The target is an SMI1/KNR4 family protein from Lachnospiraceae.

Target sequence: MSIEWKYKIDLVDGAIANVSNKYGVKIPEDLVKLLEKANGATPSKTKFMVKVDEKLLGAILSFNPEEREADSFDTAMMMNFDKNILPFGIDPFGNYICYNVNSGHIVFFDHEENATIDIAENLKDFINMLYE

Starting minibinder sequence: MIDVEEALRLAREEFADVIEEYADDPDVVFTLAVRDRDGEVLVFRFPPGGEPVLVPVGEPVRGYRLIREAVTYRSEDYTFALRAFRRR

Folding the sequences together gives this model.
């Protein structure tokens, strides 16, 4: 019924401030709240639909500095995203689920096509669309 | 439905050069994601030269860090992605 988050890695004190300062970005408050319960974690419900295509959320990225136990925001930012695109999730194929901070929309970043596809109008709707 | 034997054979052939790059590194492990035309996904984990083991989608490679960008390949029937990790 509700999503369980496995393998959560507690955010270290100052992690959000660190990434904001390092990359010159602001992490939205709803994303911060998600990270407080799901940083680096694997969801119990992994699937979502984008039109007719089924996609996967494999894990939430860890926003901790020097993360070594999970895929990290630092690694994802090596993809040189547009400034308003914040990766926060990854799939098994190396694609990212991202937050567009200008629109509030959640978008899928296909690393092979270097392109984004709209998923959901906000983070809450994205999380609620996940199924098992 | 993914034909696991065929999918693993194709992946080993296509990613042979990448896997060989790490053949002598005992601290490296790979994950291989496979998707068929119907959208079914399987994920395998294996050391260089070792046997693939099926793992749950999203399970972290604990104690390892990603050491290269995912490498992808599209065959007629499958899409593949190989990721490489090294023990920290």
């Amino acid at each position: 019924m509700s999503i369980e988050w496995k393998y959560k890695i507690d955010l270290v004190d100052g992690a959000i401030a660190n990434v904001s300062n390092k990359y010159g970005v602001k992490i939205p408050e709803d994303l911060v709240k998600l990270l407080e319960k799901a940083n680096g974690a694997t969801p119990s419900k992994t699937k979502f639909m984008v039109k007719v295509d089924e996609k996967l959320l494999g894990a939430i990225l860890s926003f901790n500095p020097e993360e070594r136990e999970a895929d990290s925001f630092d690694t994802a930012m090596m993809m040189n995203f547009d400034k308003n695109i914040l990766p926060f999730g990854i799939d098994p194929f190396g694609n990212y689920i991202c937050y567009n901070v200008n629109s509030g929309h959640i978008v899928f970043f296909d690393h092979e096509e270097n392109a984004t596809i709209d998923i959901a109008e906000n983070l809450k709707d994205f999380i609620n669309m996940l199924y098992e | 439905m993914i034909d696991v034997e065929e999918a693993l054979r194709l992946a080993r052939e296509e990613f042979a050069d990448v896997i060989e790059e790490y053949a002598d590194d005992p601290d490296v492990v790979f994950t291989l994601a496979v998707r068929d035309r119907d959208g079914e996904v399987l994920v395998f984990r294996f050391p260089p030269g070792g046997e693939p083991v099926l793992v749950p989608v999203g399970e972290p490679v604990r104690g390892y860090r990603l050491i290269r960008e995912a490498v992808t390949y599209r065959s007629e029937d499958y899409t593949f992605a190989l990721r490489a990790f090294r023990r920290r």

All structures and binding changes described here are computational predictions, not experimental observations.

## Candidate 1: position 69

The substitution E69R left predicted affinity essentially unchanged. The binder's loop residue 69 packed against target Met79 as either glutamate or arginine, suggesting that this contact used the side chain's hydrocarbon stem more than its charge. Binder Arg74 gained a salt bridge to target Glu112, but the starting sequence remained the best design so far.

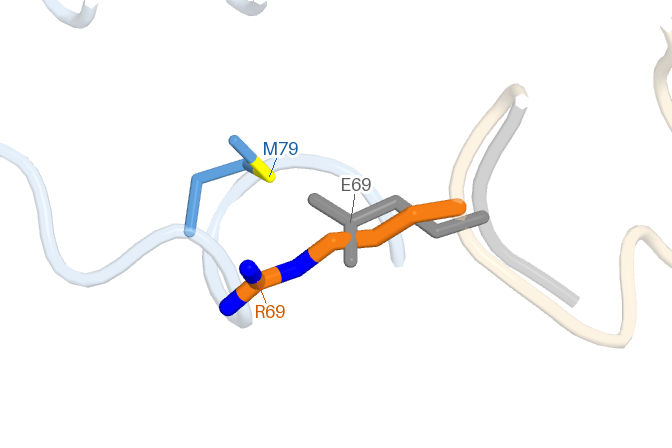
The binder's E69R substitution beside target Met79, with the old side chain in gray, the new one in orange and the target in blue. Each close-up shows one of several predicted models, with close polar atoms joined by dashes; the text follows the consensus of the predictions, so the two can differ.

## Candidate 2: position 69

With E69S, the candidate scored level with the starting design and was not kept. The short serine gave up the contact with target Met79, while the bridge from binder Arg74 to target Glu112 appeared again. Either the Met79 contact was worth little or the bridge offset its loss.

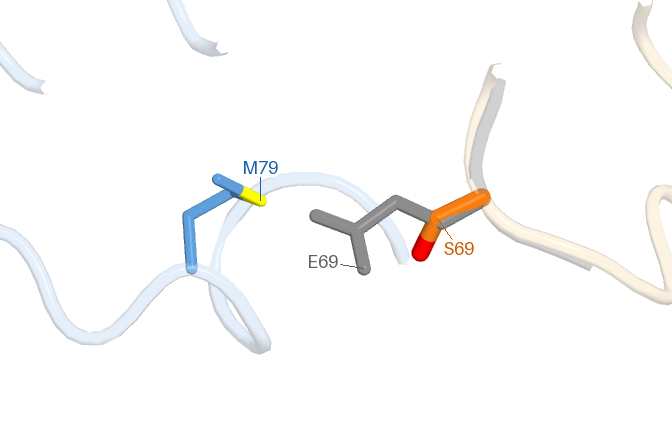
E69S in the binder, near target Met79.

## Candidate 3: positions 41 and 62

Predicted affinity fell with V41F/R62Q. Binder Val41, in strand 2, had rested against target Leu56 and Phe93, and the loop residue Arg62 against target Tyr7. The variant could not be placed reliably on the target. A phenyl ring may have crowded the valine's hydrophobic site, though the shortening of residue 62 could also have contributed.

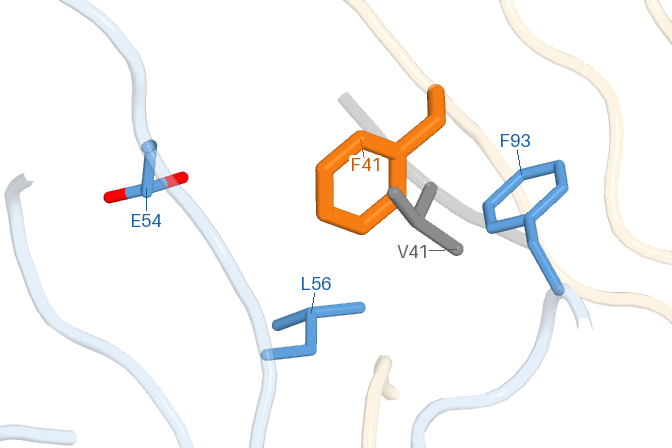
V41F with target Glu54, Leu56 and Phe93.

## Candidate 4: positions 57 and 81

V57L/A81V scored far below the starting design. The binder's loop residue Val57 had only grazed target Thr42, Leu56 and Pro92, whereas Ala81, in strand 5, had lain against target Phe93. No dependable binding mode emerged. Branching at position 81 may have held the sheet away from the aromatic ring, but its effect could not be separated from that of Leu57.

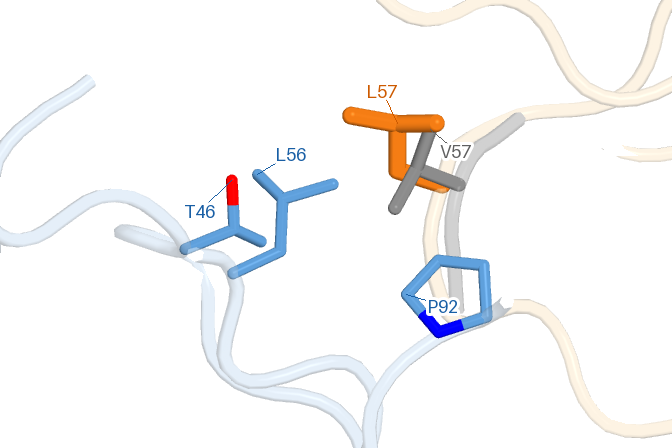
V57L with target Thr46, Leu56 and Pro92.

## Candidate 5: positions 72 and 74

T72R/R74S made no appreciable difference to predicted affinity and was not carried forward. In binder strand 4, Thr72 had hydrogen-bonded to target Glu112. The longer arginine instead packed against target His111 and hydrogen-bonded to it and to the backbone of Phe93 and Gly94. Binder residue 74 stayed at the fringe, near target Glu112. The added hydrogen bonds may merely have replaced those made with water.

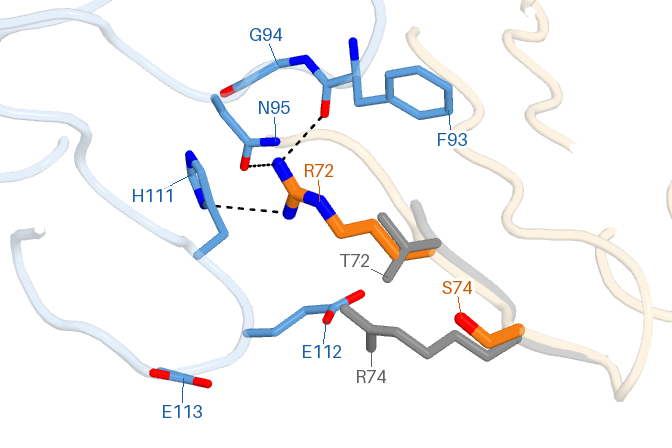
T72R and R74S with target Phe93, Gly94, His111 and Glu112.

## Candidate 6: positions 74 and 81

For R74K/A81L, predicted affinity fell sharply, and the modelled complex became uncertain. Lysine preserved the charge of binder Arg74, which had only brushed target Glu112 and Glu113. Leucine added considerable bulk where binder Ala81 met target Phe93, making it the likelier, though unproven, cause.

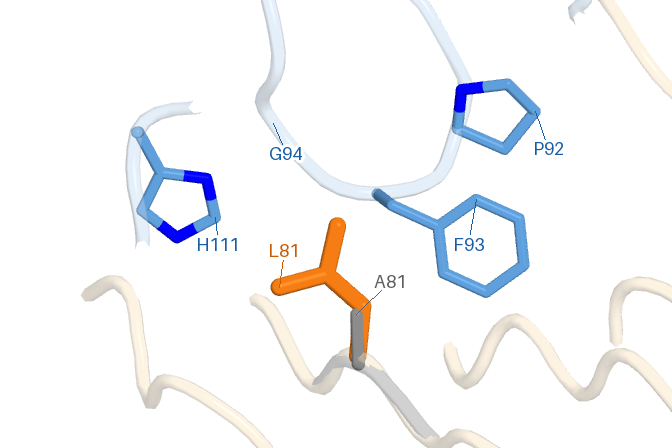
A81L, with the variant overlaid on the earlier design's pose, beside target Pro92, Phe93, Gly94 and His111.

## Candidate 7: positions 60 and 62

The P60L/R62A candidate scored below the starting design. Both binder loop residues had packed against target Tyr7. Leu60 maintained that contact, but Ala62 lost it and lay only loosely by target Glu69. Elsewhere, binder Val57 gained packing with target Leu56, and binder Glu69 left target Met79. Losing the arginine's reach or the proline's rigidity could explain the decline.

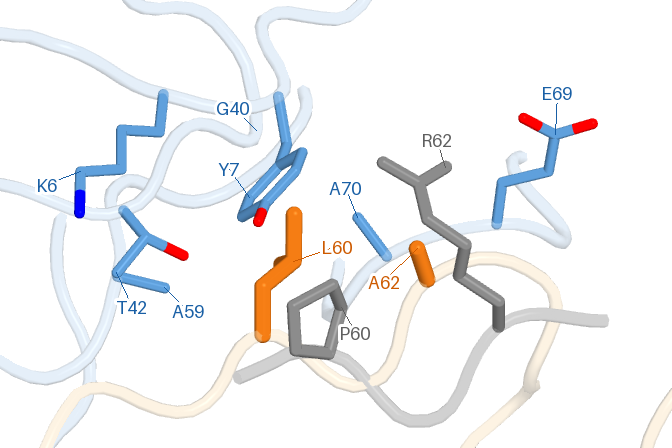
P60L and R62A with target residues including Tyr7, Thr42 and Glu69.

## Candidate 8: positions 33 and 81

A33S/A81L brought a steep fall in predicted affinity and left the binder without a well-defined placement. Binder Ala33, in strand 1, had fitted against target Pro92 and Phe93, and Ala81 against the same phenylalanine. A hydroxyl on one side of this nonpolar patch and extra bulk on the other were both plausible liabilities.

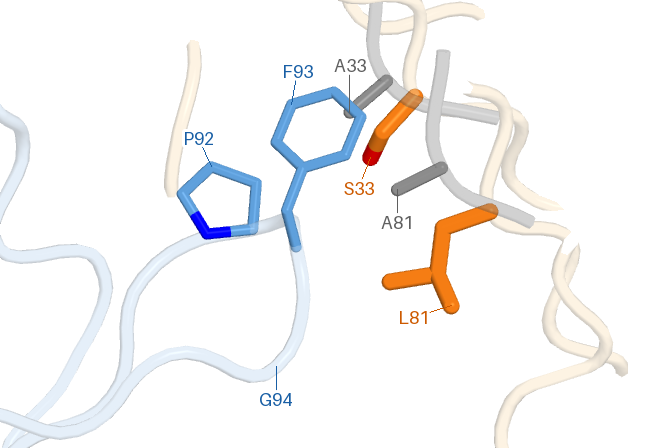
A81L and A33S with target Pro92, Phe93 and Gly94.

## Candidate 9: position 35

Predicted affinity fell when R35M was introduced alone. Methionine still packed against target Phe93, as the arginine in binder strand 1 had, but binder Val43 lost contact with target Pro92, and binder Arg62 with target Tyr7. Hydrophobic contact evidently did not suffice. Arginine's flat, charged tip may have better suited an aromatic ring with the target's acidic Glu54 nearby.

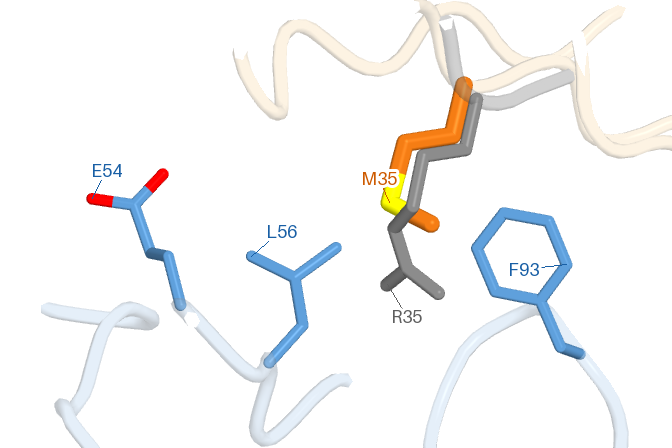
R35M with target Glu54, Leu56 and Phe93.

## Candidate 10: position 65

R65Q scored above the starting sequence and became the best design so far. Arg65, in binder strand 3, had sat close to target Arg68, pairing like charges. The neutral glutamine made only glancing contact with target Glu67 and Thr75, and binder Arg74 formed its salt bridge to target Glu112. Since that bridge had also appeared in candidates that gained nothing, relief of repulsion was the more persuasive explanation.

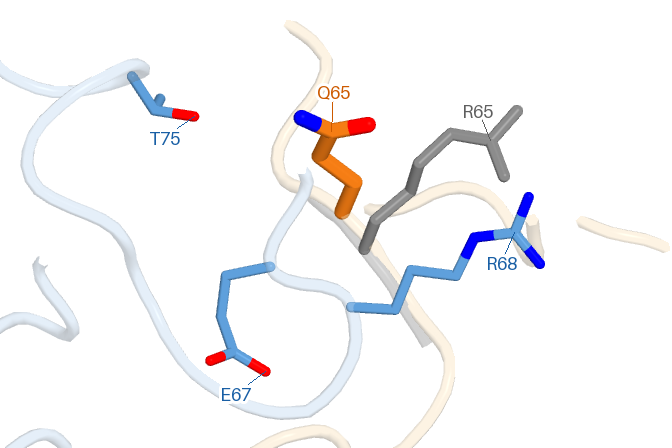
R65Q with target Glu67, Arg68 and Thr75.

## Candidate 11: positions 68 and 69

With R68E/E69R added to R65Q, predicted affinity rose markedly, making this the best design so far. Binder residue 68, in strand 3, had no lasting target contact in either form, and residue 69 continued to pack against target Met79.

The differences lay nearby. Binder Gly63 and Tyr64 released their backbone hydrogen bonds to target Arg68, and Tyr64 paired with the backbone of target Ala70. Binder Arg62 now hydrogen-bonded to the backbone of target Tyr7 and packed against Ile9. The charge swap may have favored a better seating of this segment. E69R alone had been neutral in the starting design, but R68E was never isolated, so the gain belonged to the pair.

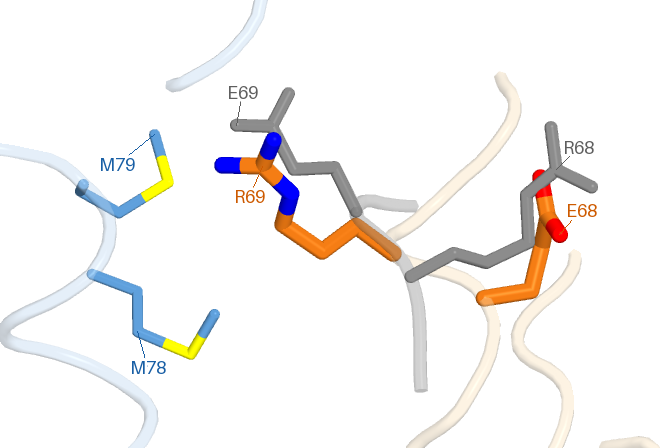
E69R and R68E with target Met78 and Met79.

## Candidate 12: position 88

R88D scored far below the best design so far. The binder's terminal Arg88 had packed against target Arg68, despite their shared charge, and formed a salt bridge to target Glu69. Aspartate lost the bridge and scarcely reached that arginine. Binder Gly63 and Tyr64 reverted to their earlier backbone pairing, and binder Arg62 lost its hold on target Tyr7 and Ile9. Arg88 thus appeared to support the new arrangement, and removing a like-charge pair did not repay the loss.

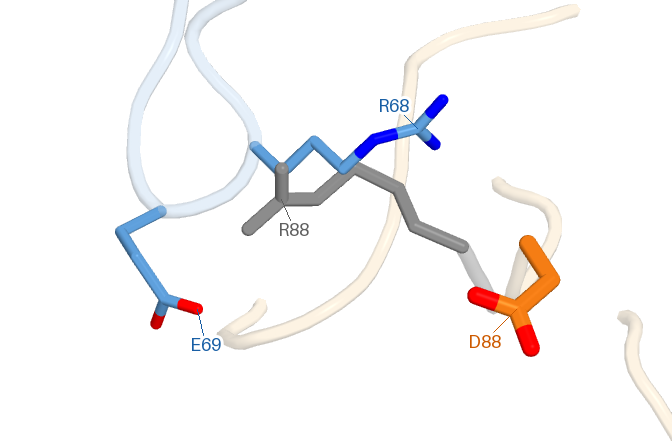
R88D with target Arg68 and Glu69.

## Candidate 13: position 35

A large fall in predicted affinity followed R35G. Without a side chain, binder residue 35 hardly met target Phe93. Binder Val43 lost target Pro92, and binder Arg62 lost target Tyr7 and Ile9. New contacts, including binder Val41 with target Pro92 and binder Thr79 with target Phe93, did not compensate. Glycine probably left the ring less covered and may also have loosened the strand.

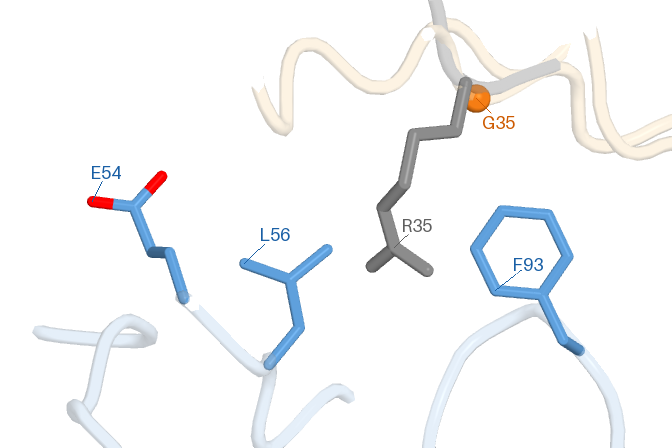
R35G with target Glu54, Leu56 and Phe93.

## Candidate 14: positions 29 and 61

V29L/V61L raised predicted affinity and was carried forward as the best design so far. Binder residue 29, in strand 1, made no persistent target contact before or after. In the binder's loop, Val61 had skimmed target Glu69 and Ala70, and Leu61 skimmed only Glu69. The contacts did not explain the gain.

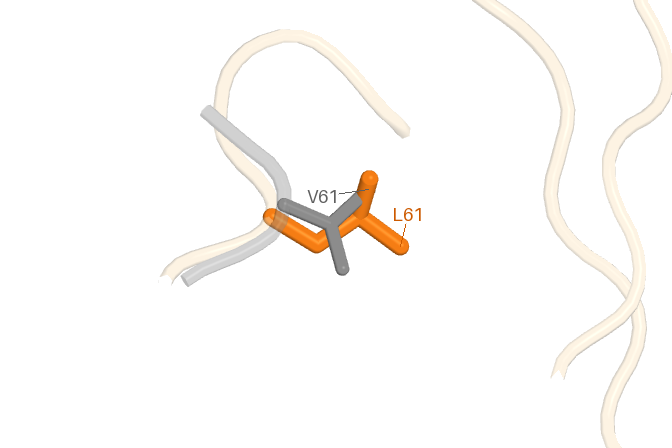
V61L, with no target residue near enough to be drawn.

## Candidate 15: positions 43 and 83

The V43T/R83Y candidate scored well below the best design so far. In binder strand 2, polar threonine largely gave up valine's packing against target Pro92. In strand 5, tyrosine replaced a loosely engaged arginine, packed against target Ala70, Phe93 and Gly94, and hydrogen-bonded to the Gly94 backbone. Meanwhile binder Tyr64 lost its backbone pairing, and binder Ala70 and Thr72 lost target His111. The ring may have won its contacts at its neighbors' expense, although Thr43 could equally have been responsible.

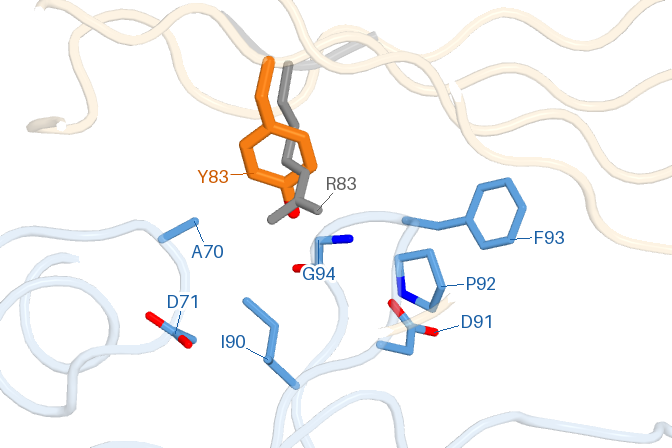
R83Y with target Ala70, Asp71 and Ile90 through Gly94.

## Candidate 16: positions 58 and 64

Predicted affinity dropped far with G58P/Y64A. The binder's loop residue Gly58 had made a backbone hydrogen bond to target Thr42. Proline, which lacks an amide hydrogen, instead packed against target Thr42, Thr46 and Gly58. In strand 3, Ala64 failed to keep the tyrosine's backbone pairing with target Ala70, suggesting that the side chain had helped position the strand. Binder contacts with target Ile9, Thr75 and His111 also lapsed, and new polar links to target Glu112 and Glu113 did not make up the difference.

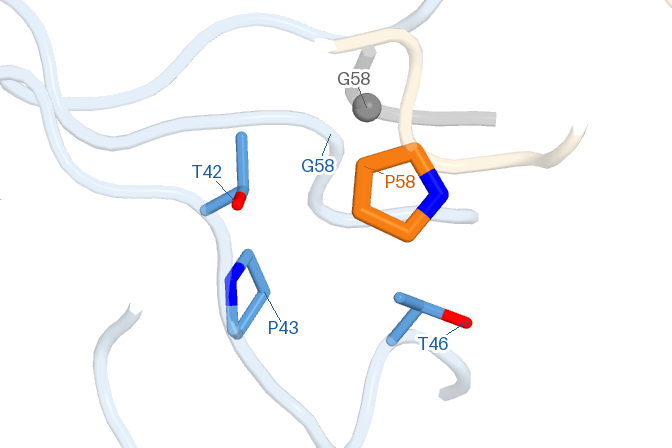
G58P with target Thr42, Pro43, Thr46 and Gly58.

## Candidate 17: positions 33 and 69

A33K/R69I scored far lower than the best design so far, and no credible complex was predicted. Binder Ala33 had sat against target Pro92 and Phe93, and binder Arg69 against target Met79. Because position 69 had tolerated very different residues earlier, suspicion fell mainly on the long, charged lysine entering a tight nonpolar site.

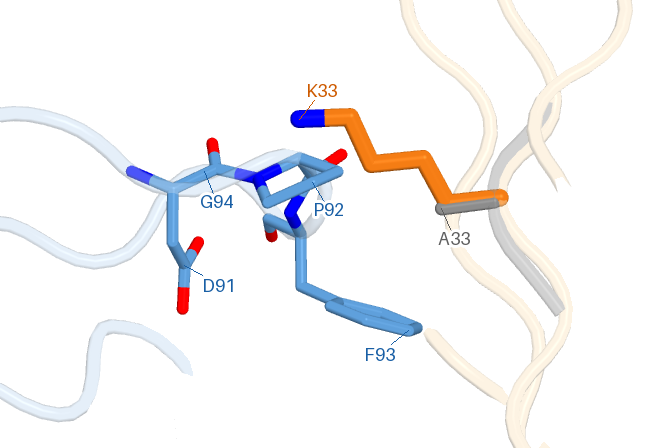
A33K, with the variant overlaid on the earlier design's pose, beside target Asp91 through Gly94.

## Candidate 18: positions 60 and 70

With P60S/A70D, predicted affinity fell. In the binder's loops, Ser60 abandoned the proline's packing against target Tyr7, and Asp70 retained little of the alanine's contact with target His111. Binder Thr72 switched its hydrogen bond from target His111 to Glu112, and binder Arg62 and Arg69 lost their links to target Tyr7 and Met79, respectively. Although binder Val57 and Leu61 gained packing, polar groups seemed poor replacements for the original nonpolar contacts.

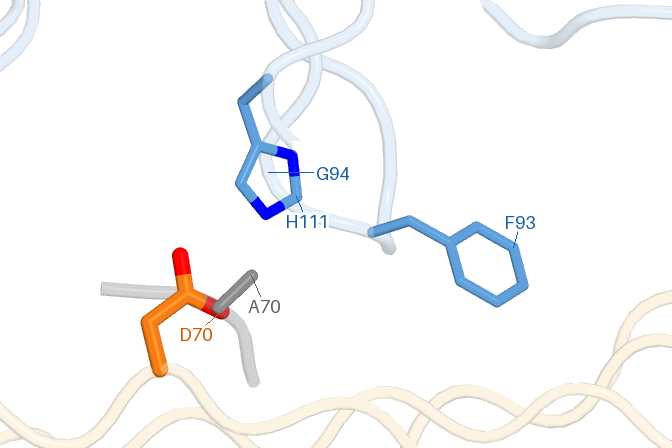
A70D with target Phe93, Gly94 and His111.

## Candidate 19: positions 70 and 81

A70Y/A81L lowered predicted affinity greatly, and the binder's position could no longer be assigned with confidence. Large side chains replaced the binder alanines that had met target His111 and Phe93. Either might have clashed, but the result matched every other enlargement of residue 81.

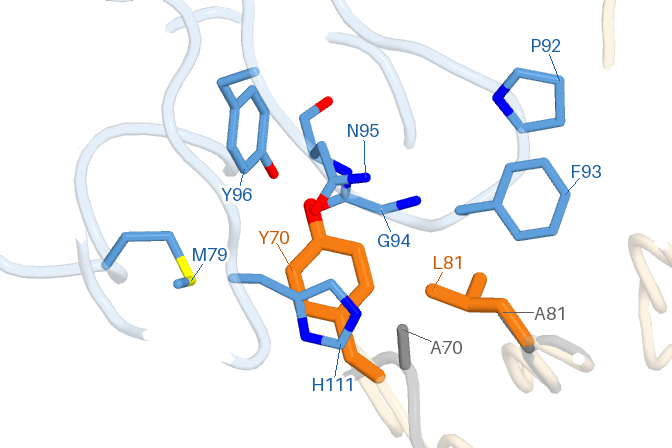
A70Y and A81L, with the variant overlaid on the earlier design's pose, among target residues including Met79, Phe93 and His111.

## What the predictions favor

The best design overall was candidate 14, carrying V29L/V61L/R65Q/R68E/E69R. It scored far above the starting design, and its interface was predicted with confidence.

Final sequence: MIDVEEALRLAREEFADVIEEYADDPDVLFTLAVRDRDGEVLVFRFPPGGEPVLVPVGEPLRGYQLIERAVTYRSEDYTFALRAFRRR

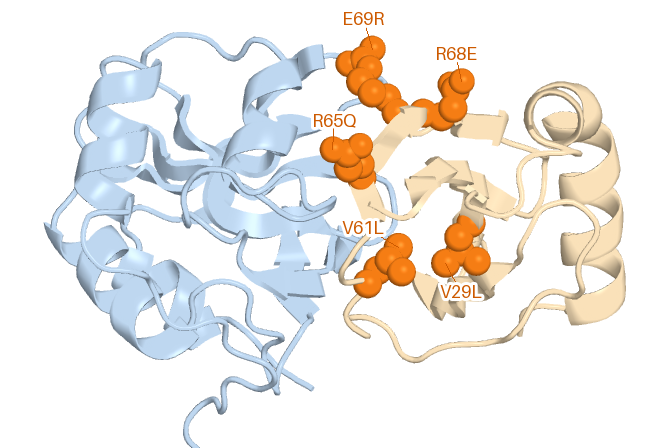
The final complex, with the target in pale blue, the binder in pale orange and side chains differing from the start as orange spheres.

The predictions favored a close fit around target Pro92 and Phe93: alanine at binder positions 33 and 81, compact nonpolar valines at 41 and 43, and arginine at 35. The evidence for Arg35 came from single substitutions, whereas the other preferences were inferred from pairs.

Around this core, the favored design held target Tyr7 and Ile9 with binder Pro60 and Arg62, and used binder Gly58, Gly63 and Tyr64 for backbone hydrogen bonds to target Thr42, Glu69 and Ala70. Binder Leu66 and Arg69 covered target Thr75 and Met79, while a small nonpolar Ala70 and a hydrogen-bonding Thr72 met target His111. Charge preferences were local: neutral glutamine at binder position 65 near target Arg68, the Glu68/Arg69 pair in the binder, and arginine at 88 for target Glu69.

The predictions argued against bulk or added polarity in the tight sites at Pro92 and Phe93, against replacing binder Arg35 with methionine or glycine, against an acid at position 88, and against trading backbone hydrogen bonds for extra side-chain packing.